The target is the (S)-ureidoglycine aminohydrolase cupin domain-containing protein from Pseudomonadota.

Target sequence: MRYHSSQPADDSVVPIQQAAQREPSGTPPAHLLLTPAPVCRNFTDYRSVDGAFTCGTWDSTPYHRSAMFYHHYELMYLLDGSVTFIDEIGRTETFVRGDIFLVEQSAQCSWESREDVAKVYAIYRPA

Starting minibinder sequence: NDEEDEEDEEDNRSRVVEAYIREEGDYIYIYLTVQKPNGERLRIRFKYLRLGDIKWRLVEAVIR

In silico complex, binder last:
Amino acid sequence: MRYHSSQPADDSVVPIQQAAQREPSGTPPAHLLLTPAPVCRNFTDYRSVDGAFTCGTWDSTPYHRSAMFYHHYELMYLLDGSVTFIDEIGRTETFVRGDIFLVEQSAQCSWESREDVAKVYAIYRPA
Amino acid sequence: NDEEDEEDEEDNRSRVVEAYIREEGDYIYIYLTVQKPNGERLRIRFKYLRLGDIKWRLVEAVIR
């Protein structure tokens, strides 16, 4: 038995939810888009009380946006599709289904996906 | 204050110092470790159950 009798009562336990369906979400700012706006969907599975930690699932139709500054850390696990990131000095990486990577706070990179993409993400926003 | 070191403000932010995922059967565990400026560490674990190729359900979240 892992955490029954000695655990603080405030440990988070997320109930199993059958209706955790992704719903339409925000898209990249229009001034960054180099292609038509995508259709993005998101479901936030967890948000810590102080809002610093979130995790969820997300998917999108293809799009290409120019470099964006990341104000948070984001761990991504690609479930489907592929994406290419290019940083400000031209370093290029392409990630595919099954890849796990961390975009660090202060990263500045573009996003290009030429097919539908789905991911699980975990975000940490430093205070 | 000109007497104080300006770098204190830039160096006083929490950072993710470890981030990884483990797969075990139909479960995925996501781990993050945050190091605060005072040296304290927080460990975060999210446990997901796979329901389909692109559909996962969070079944446990622990932050310490």
């Amino acid at each position: 038995m892992r955490y029954h009798s000695s655990q603080p009562a405030d440990d988070s336990v997320v109930p199993i939810q059958q209706a955790a369906q992704r719903e339409p979400s925000g898209t990249p700012p229009a001034h960054l888009l180099l292609t038509p706006a995508p259709v993005c969907r998101n479901f936030t599975d967890y948000r810590s009380v102080d809002g610093a930690f979130t995790c969820g699932t997300w998917d999108s139709t293809p799009y290409h946006r120019s470099a964006m500054f990341y104000h948070h850390y984001e761990l991504m696990y690609l479930l489907d599709g592929s994406v290419t990131f290019i940083d400000e000095i031209g370093r290029t990486e392409t990630f595919v289904r099954g890849d796990i990577f961390l975009v660090e706070q202060s990263a500045q990179c573009s996003w290009e996906s030429r097919e539908d993409v789905a991911k699980v993400y975990a975000i940490y926003r430093p205070a | 204050n000109d007497e104080e070191d300006e770098e204190d403000e830039e160096d006083n932010r929490s950072r993710v110092v470890e981030a990884y995922i483990r797969e075990e059967g139909d479960y995925i565990y996501i781990y993050l470790t945050v190091q605060k400026p005072n040296g304290e560490r927080l460990r975060i674990r999210f446990k997901y159950l796979r329901l389909g190729d692109i559909k996962w359900r969070l079944v446990e979240a622990v932050i310490r």

Every structure here is predicted, and every outcome is computed from those structures rather than measured.

## Variant 1: I54N

Q: Binder loop residue I54 rests against target L79 and A118 and makes a backbone hydrogen bond to target R22. What does I54N do?

A: It underperforms the starting design, our first reference, by a wide margin in silico. The binder can no longer be placed reliably, which suggests that this version of the interface depends on the nonpolar contact.

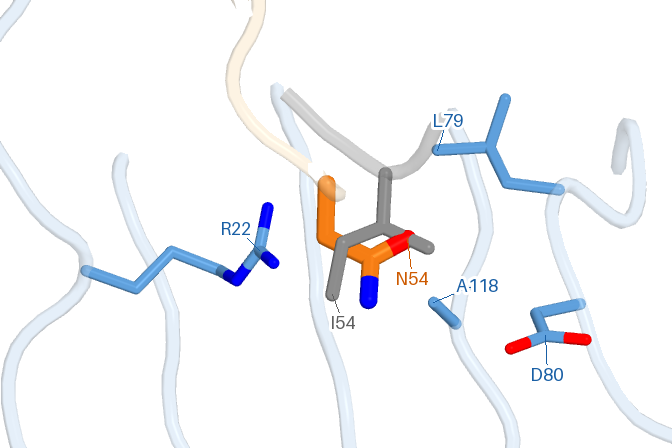
I54N beside target R22, L79, D80 and A118, with the old side chain gray, the new one orange and target residues blue. Dashes in these pictures mark polar contacts in a single prediction; only those that persist from model to model count as bonds in the text.

## Variant 2: E23I

Q: On the binder's first strand, E23 hydrogen-bonds to target Y77. How does E23I compare?

A: The two are level in silico, so the reference stays. The binder shifts and isoleucine lies against Y77, perhaps making up in nonpolar contact for the lost hydrogen bond.

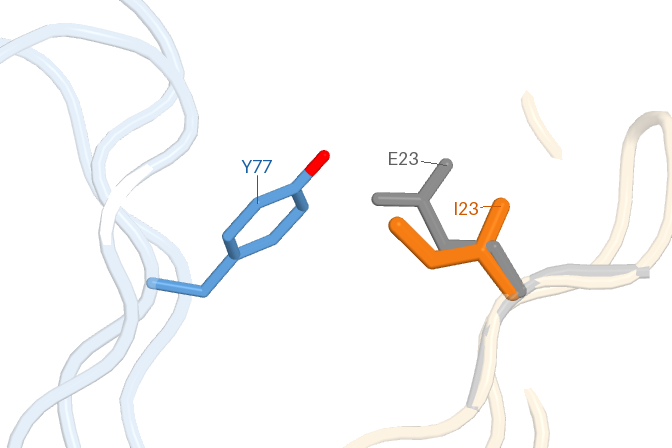
E23I next to target Y77.

## Variant 3: I28L

Q: Binder I28, on the second strand, also touches target Y77. What follows from I28L?

A: This variant outperforms the reference in silico and takes its place. Leucine keeps the Y77 contact. It is the same size as isoleucine but branches farther from the backbone, which may suit the space beside the ring.

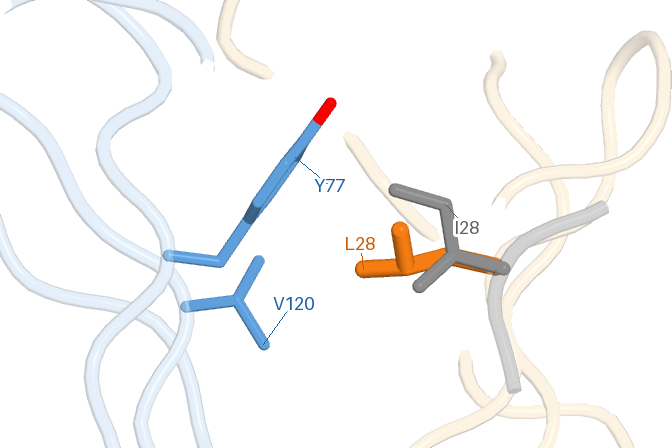
I28L with target Y77 and V120.

## Variant 4: F46E+W56L

Q: Binder F46, on the third strand, meets target Y46, C55 and A122, while W56, on the fourth, covers target L79 and V120. What happens with F46E+W56L?

A: The pair heavily underperforms in silico, and no dependable binding mode emerges. A charge enters a largely nonpolar patch as a second aromatic ring disappears, and either change could be responsible.

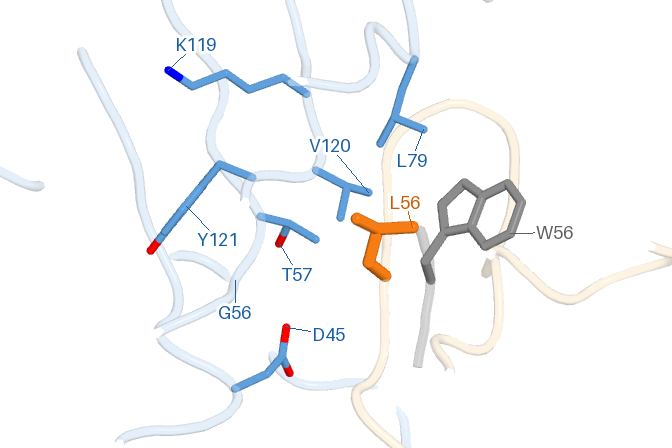
W56L, overlaid on the reference pose, with target D45, G56, T57, L79, K119, V120 and Y121.

## Variant 5: S14V

Q: Binder S14 sits in a loop against target Y124. How does S14V fare?

A: In silico it underperforms badly, leaving the binder's position uncertain. Valine's branched, nonpolar side chain may crowd a spot suited to a small hydroxyl group, or restrict the loop's shape.

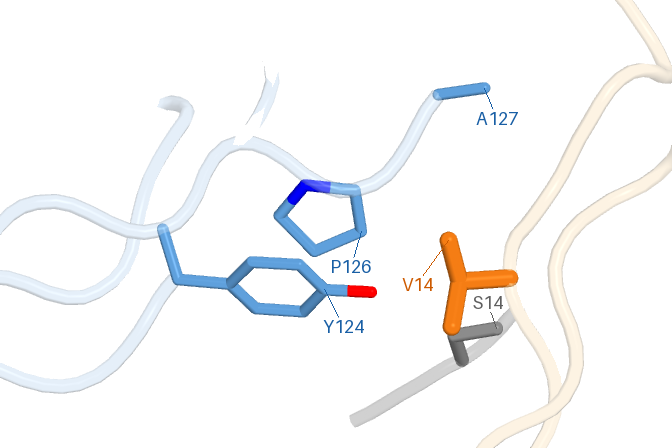
S14V near target Y124, P126 and A127.

## Variant 6: R15E

Q: Binder R15, on the first strand, only grazes target Y73. What comes of reversing its charge with R15E?

A: The variant underperforms the reference in silico. Glutamate grazes Y73 too, while binder L51 gains contact with target A19 and binder I54 loses target D80. The local contacts do not explain the decline.

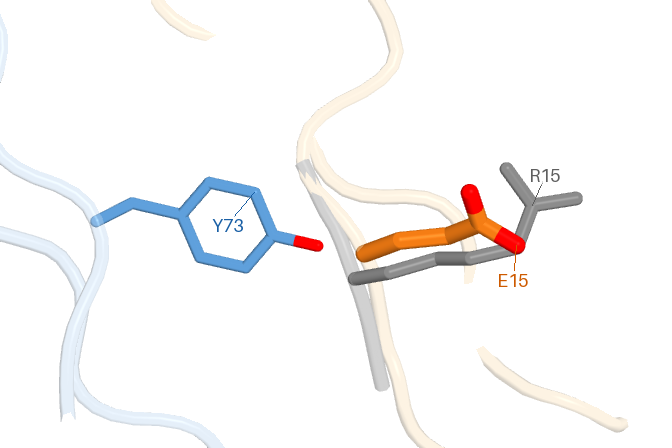
R15E beside target Y73.

## Variant 7: I44V+Y48E

Q: On the binder's third strand, I44 touches target F53. Binder Y48 lies against target D45, C55 and V120 and hydrogen-bonds to D45 and the G56 backbone. What does I44V+Y48E do?

A: It severely underperforms in silico, with no trustworthy model of the complex. Trading the tyrosine ring for a negative charge near target D45 is a plausible cause, though the two mutations are not tested apart.

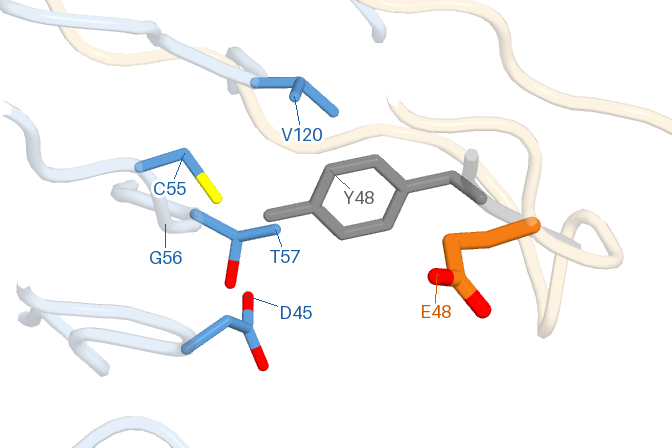
Y48E, overlaid on the reference pose, with target D45, C55, G56, T57 and V120.

## Variant 8: I63T

Q: Near the end of the binder's fourth strand, I63 leans on target Y46. Where does I63T rank?

A: It roughly matches the reference in silico and is not kept. Threonine makes only faint contact with Y46, so this design seems to depend little on that packing.

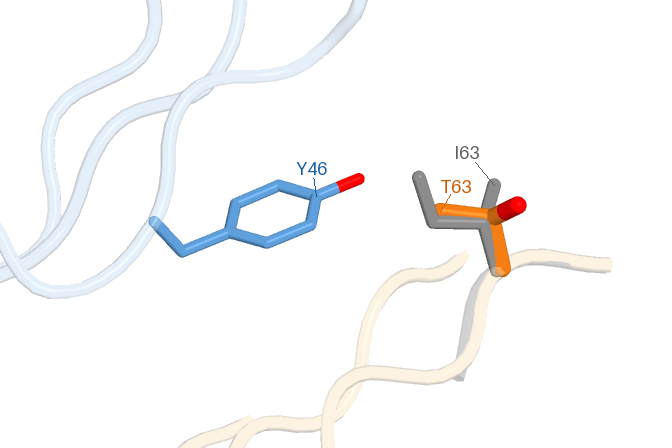
I63T next to target Y46.

## Variant 9: W56F

Q: Binder W56 covers target L79 and V120. What happens with W56F?

A: By a large margin, it outperforms in silico, and the reference now carries I28L+W56F. Phenylalanine keeps both contacts as the binder shifts, with binder I63 gaining target F53 and binder I54 losing target D80. The smaller ring may let the sheet settle more comfortably while still covering the nonpolar patch.

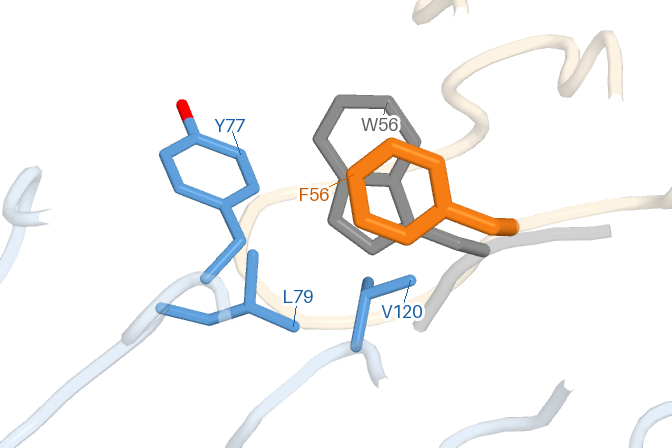
W56F with target Y77, L79 and V120.

## Variant 10: E23P+R50M

Q: Binder E23 hydrogen-bonds to target Y77, and R50, on the third strand, brushes target Y77 and L79. How does E23P+R50M fare?

A: The pair greatly underperforms in silico. Neither new residue holds a consistent target contact, and binder I63 loses target F53, although binder L32 gains target A122. Proline lacks a backbone NH and may distort the first strand, but R50M could also contribute.

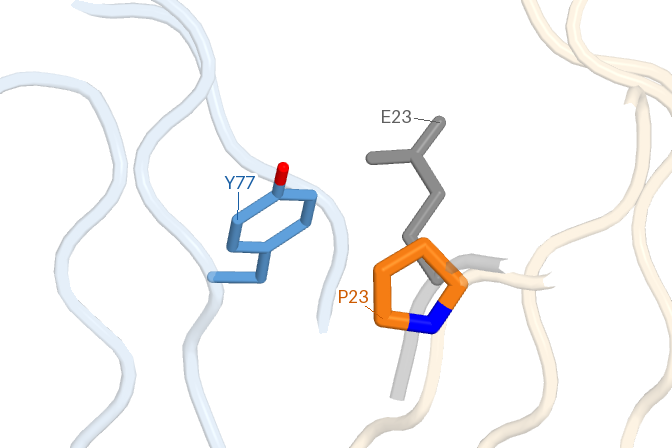
E23P beside target Y77.

## Variant 11: R57A

Q: Binder R57, on the fourth strand, makes glancing contact with target Q17. What follows from R57A?

A: The result is about even in silico, and the reference stands. Alanine has no lasting target contact. Binder V59 and V62 pick up target I16 and D11 respectively, while binder I63 loses target F53. The arginine appears dispensable.

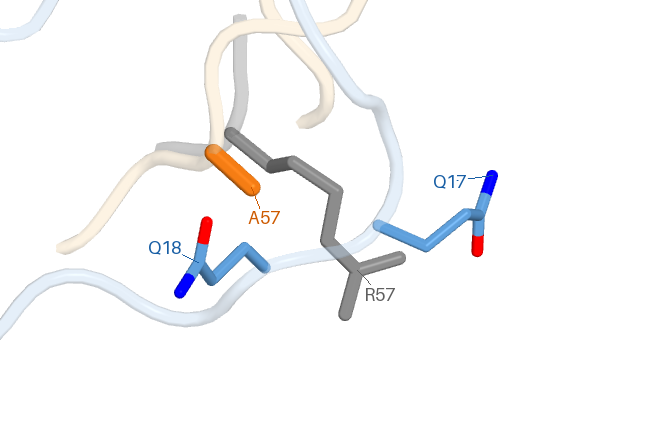
R57A near target Q17 and Q18.

## Variant 12: A61L

Q: Farther along that strand, binder A61 sits against target Y46. What does A61L do?

A: It underperforms sharply in silico. Leucine reaches target V14 as well as Y46, but binder L58 loses target Y46 and C55, and binder I63 also loses Y46. The extra bulk probably props the strand away from the target, gaining one contact at its neighbours' expense.

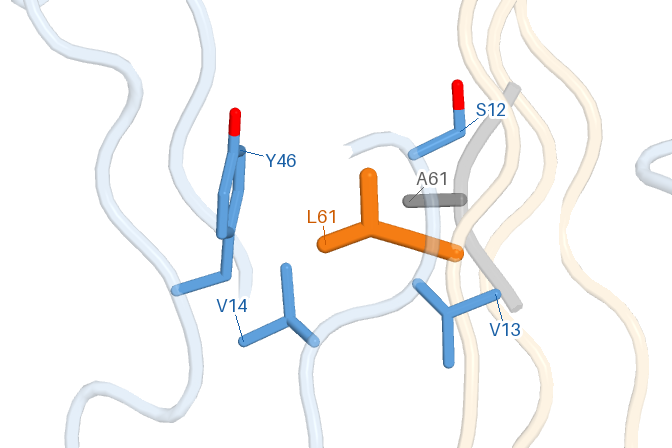
A61L with target S12, V13, V14 and Y46.

## Variant 13: V16L+A19L

Q: On the binder's first strand, V16 contacts target Y73 and Y124, and A19 faces target L75 and L102. How does V16L+A19L compare?

A: In silico the pair underperforms by a long way, and the prediction finds no convincing placement. Both side chains stay nonpolar but grow, so crowding is a reasonable guess, with the share of each unknown.

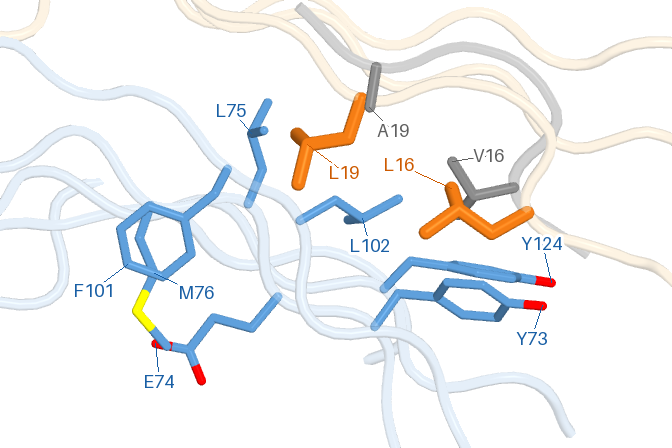
V16L+A19L, overlaid on the reference pose, with target residues including Y73, L75, L102 and Y124.

## Variant 14: A19V

Q: Binder A19 points its methyl group at target L75 and L102. What happens with A19V alone?

A: This variant also strongly underperforms in silico, without a reliable bound arrangement. Even valine seems too large for the space, which makes A19L a plausible contributor to the previous result.

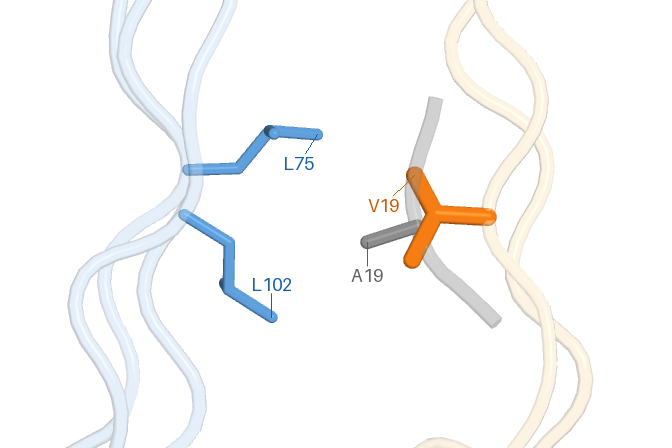
A19V, overlaid on the reference pose, with target L75 and L102.

## Variant 15: I44A+R57Q

Q: Binder I44 touches target F53, and binder R57 skims target Q17. Where does I44A+R57Q rank?

A: It outperforms in silico, and both mutations join the reference. Alanine still touches F53, glutamine has no regular partner on the target, and binder L32 gains target A122. Less bulk at position 44 may let the neighbouring strand approach, but this pair alone cannot assign credit.

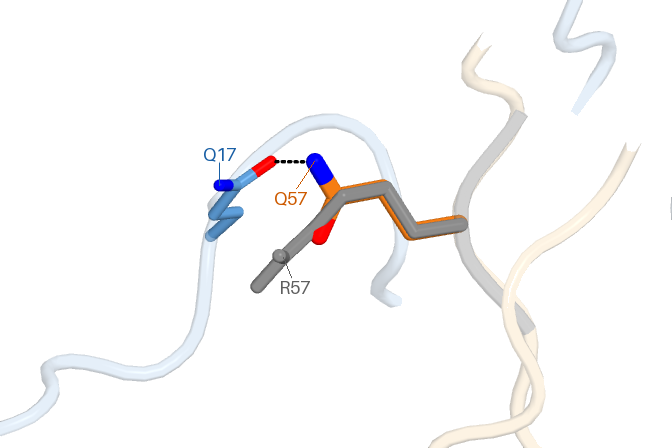
R57Q beside target Q17.

## Variant 16: I54N

Q: Binder I54 still meets target L79 and A118, with a backbone hydrogen bond to target R22. What does I54N do in the current reference?

A: This time it comes out level in silico, and is not carried forward. Asparagine only brushes target R22, L79 and D80, while binder R50 gains a hydrogen bond to target Y77 and binder Q57 reaches target I16. The mutations kept since variant 1 may have made the interface less reliant on this loop, so a mutation's cost depends on its background.

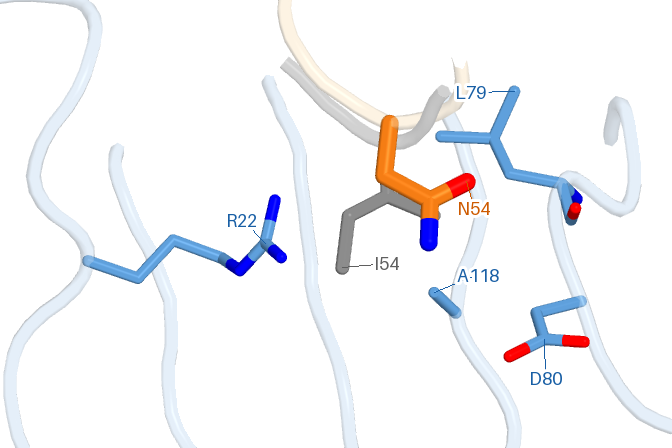
I54N with target R22, L79, D80 and A118.

## Variant 17: Q57R

Q: Binder Q57 has no persistent target contact. What follows when Q57R restores the arginine?

A: Performance is essentially unchanged in silico, so Q57 stays. Arginine lightly touches target I16 through A19, and binder S14 gains a hydrogen bond to target Y124. Since undoing R57Q makes little difference, the gain in variant 15 most likely comes from I44A.

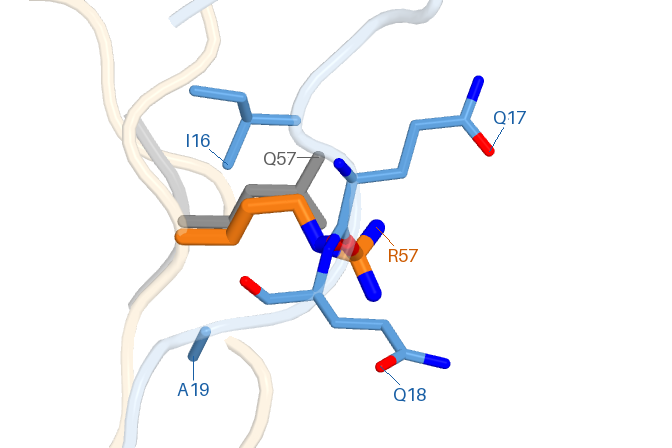
Q57R near target I16, Q17, Q18 and A19.

## Variant 18: L28R+L32R

Q: On the binder's second strand, L28 contacts target Y77 and V120, and L32 contacts target F53, L75 and A122. How does L28R+L32R fare?

A: It underperforms drastically in silico, and the complex cannot be modelled with confidence. Burying long, charged side chains against this nonpolar surface is probably costly, though either one might suffice.

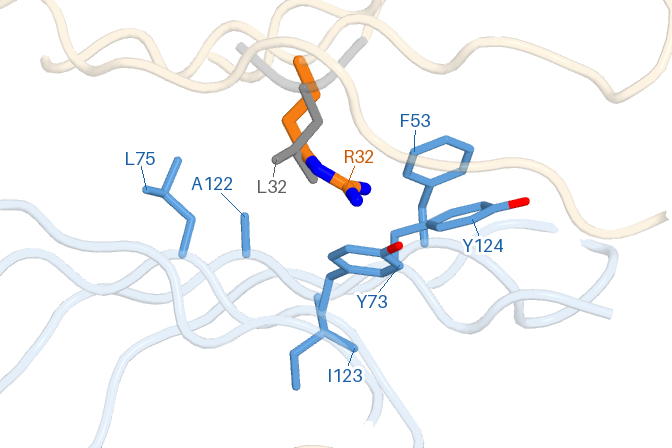
L32R, overlaid on the reference pose, with target F53, Y73, L75, A122, I123 and Y124.

## Variant 19: A44Y+Y48F

Q: Binder A44 touches target F53. Binder Y48 meets target D45, C55 and V120, with hydrogen bonds to D45 and the G56 backbone. What happens with A44Y+Y48F?

A: The pair underperforms the reference in silico. Y44 reaches target F53 and Y124, while F48 keeps D45 and C55 but loses V120 and the hydrogen bonds. The binder shifts: its F46 gains target F53 and its Q57 target I16, but its L32 loses target L75 and A122 and its V34 loses F53. Added bulk, the missing hydroxyl or both may be responsible.

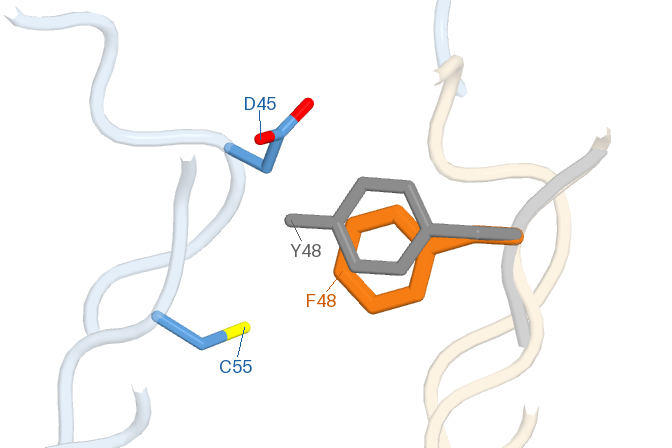
Y48F with target D45 and C55, the reference binder overlaid on the new pose.

## The final design

The best design is variant 15, which carries I28L+I44A+W56F+R57Q. It far outperforms the start in silico, and its interface is predicted with confidence.

Final sequence: NDEEDEEDEEDNRSRVVEAYIREEGDYLYIYLTVQKPNGERLRARFKYLRLGDIKFQLVEAVIR

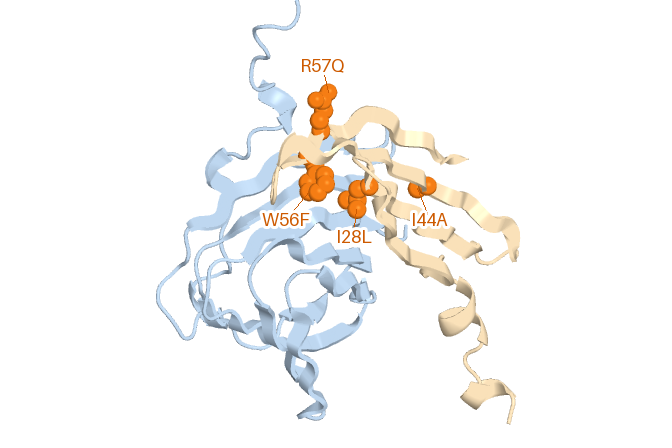
The final complex, with the target pale blue, the binder pale orange and side chains that differ from the start as orange spheres.

## What this target wants

The predictions favor a closely fitted, mostly nonpolar sheet laid across the target's strands. Binder V16, I21, L32, V34, F46 and L58 supply much of that surface, covering target residues such as Y46, F53, L75 and Y124, although none is varied alone. Leucine is preferred to isoleucine at binder position 28, beside target Y77, and phenylalanine to tryptophan at 56, over target L79 and V120. Binder Y48 adds hydrogen bonds to target D45 and G56 and looks worth keeping, on evidence from paired mutations only.

Small side chains are favored at other binder positions: serine at 14, and alanine at 19, 61 and probably 44. Position 57 is permissive, E23I and I63T are tolerated where tested, and I54N is tolerated only in the later background. For predicted binding, the things to avoid are extra bulk at the tight positions, charge reversal at binder R15 and, judging from paired mutations, charges within the nonpolar face or proline in a contacting strand.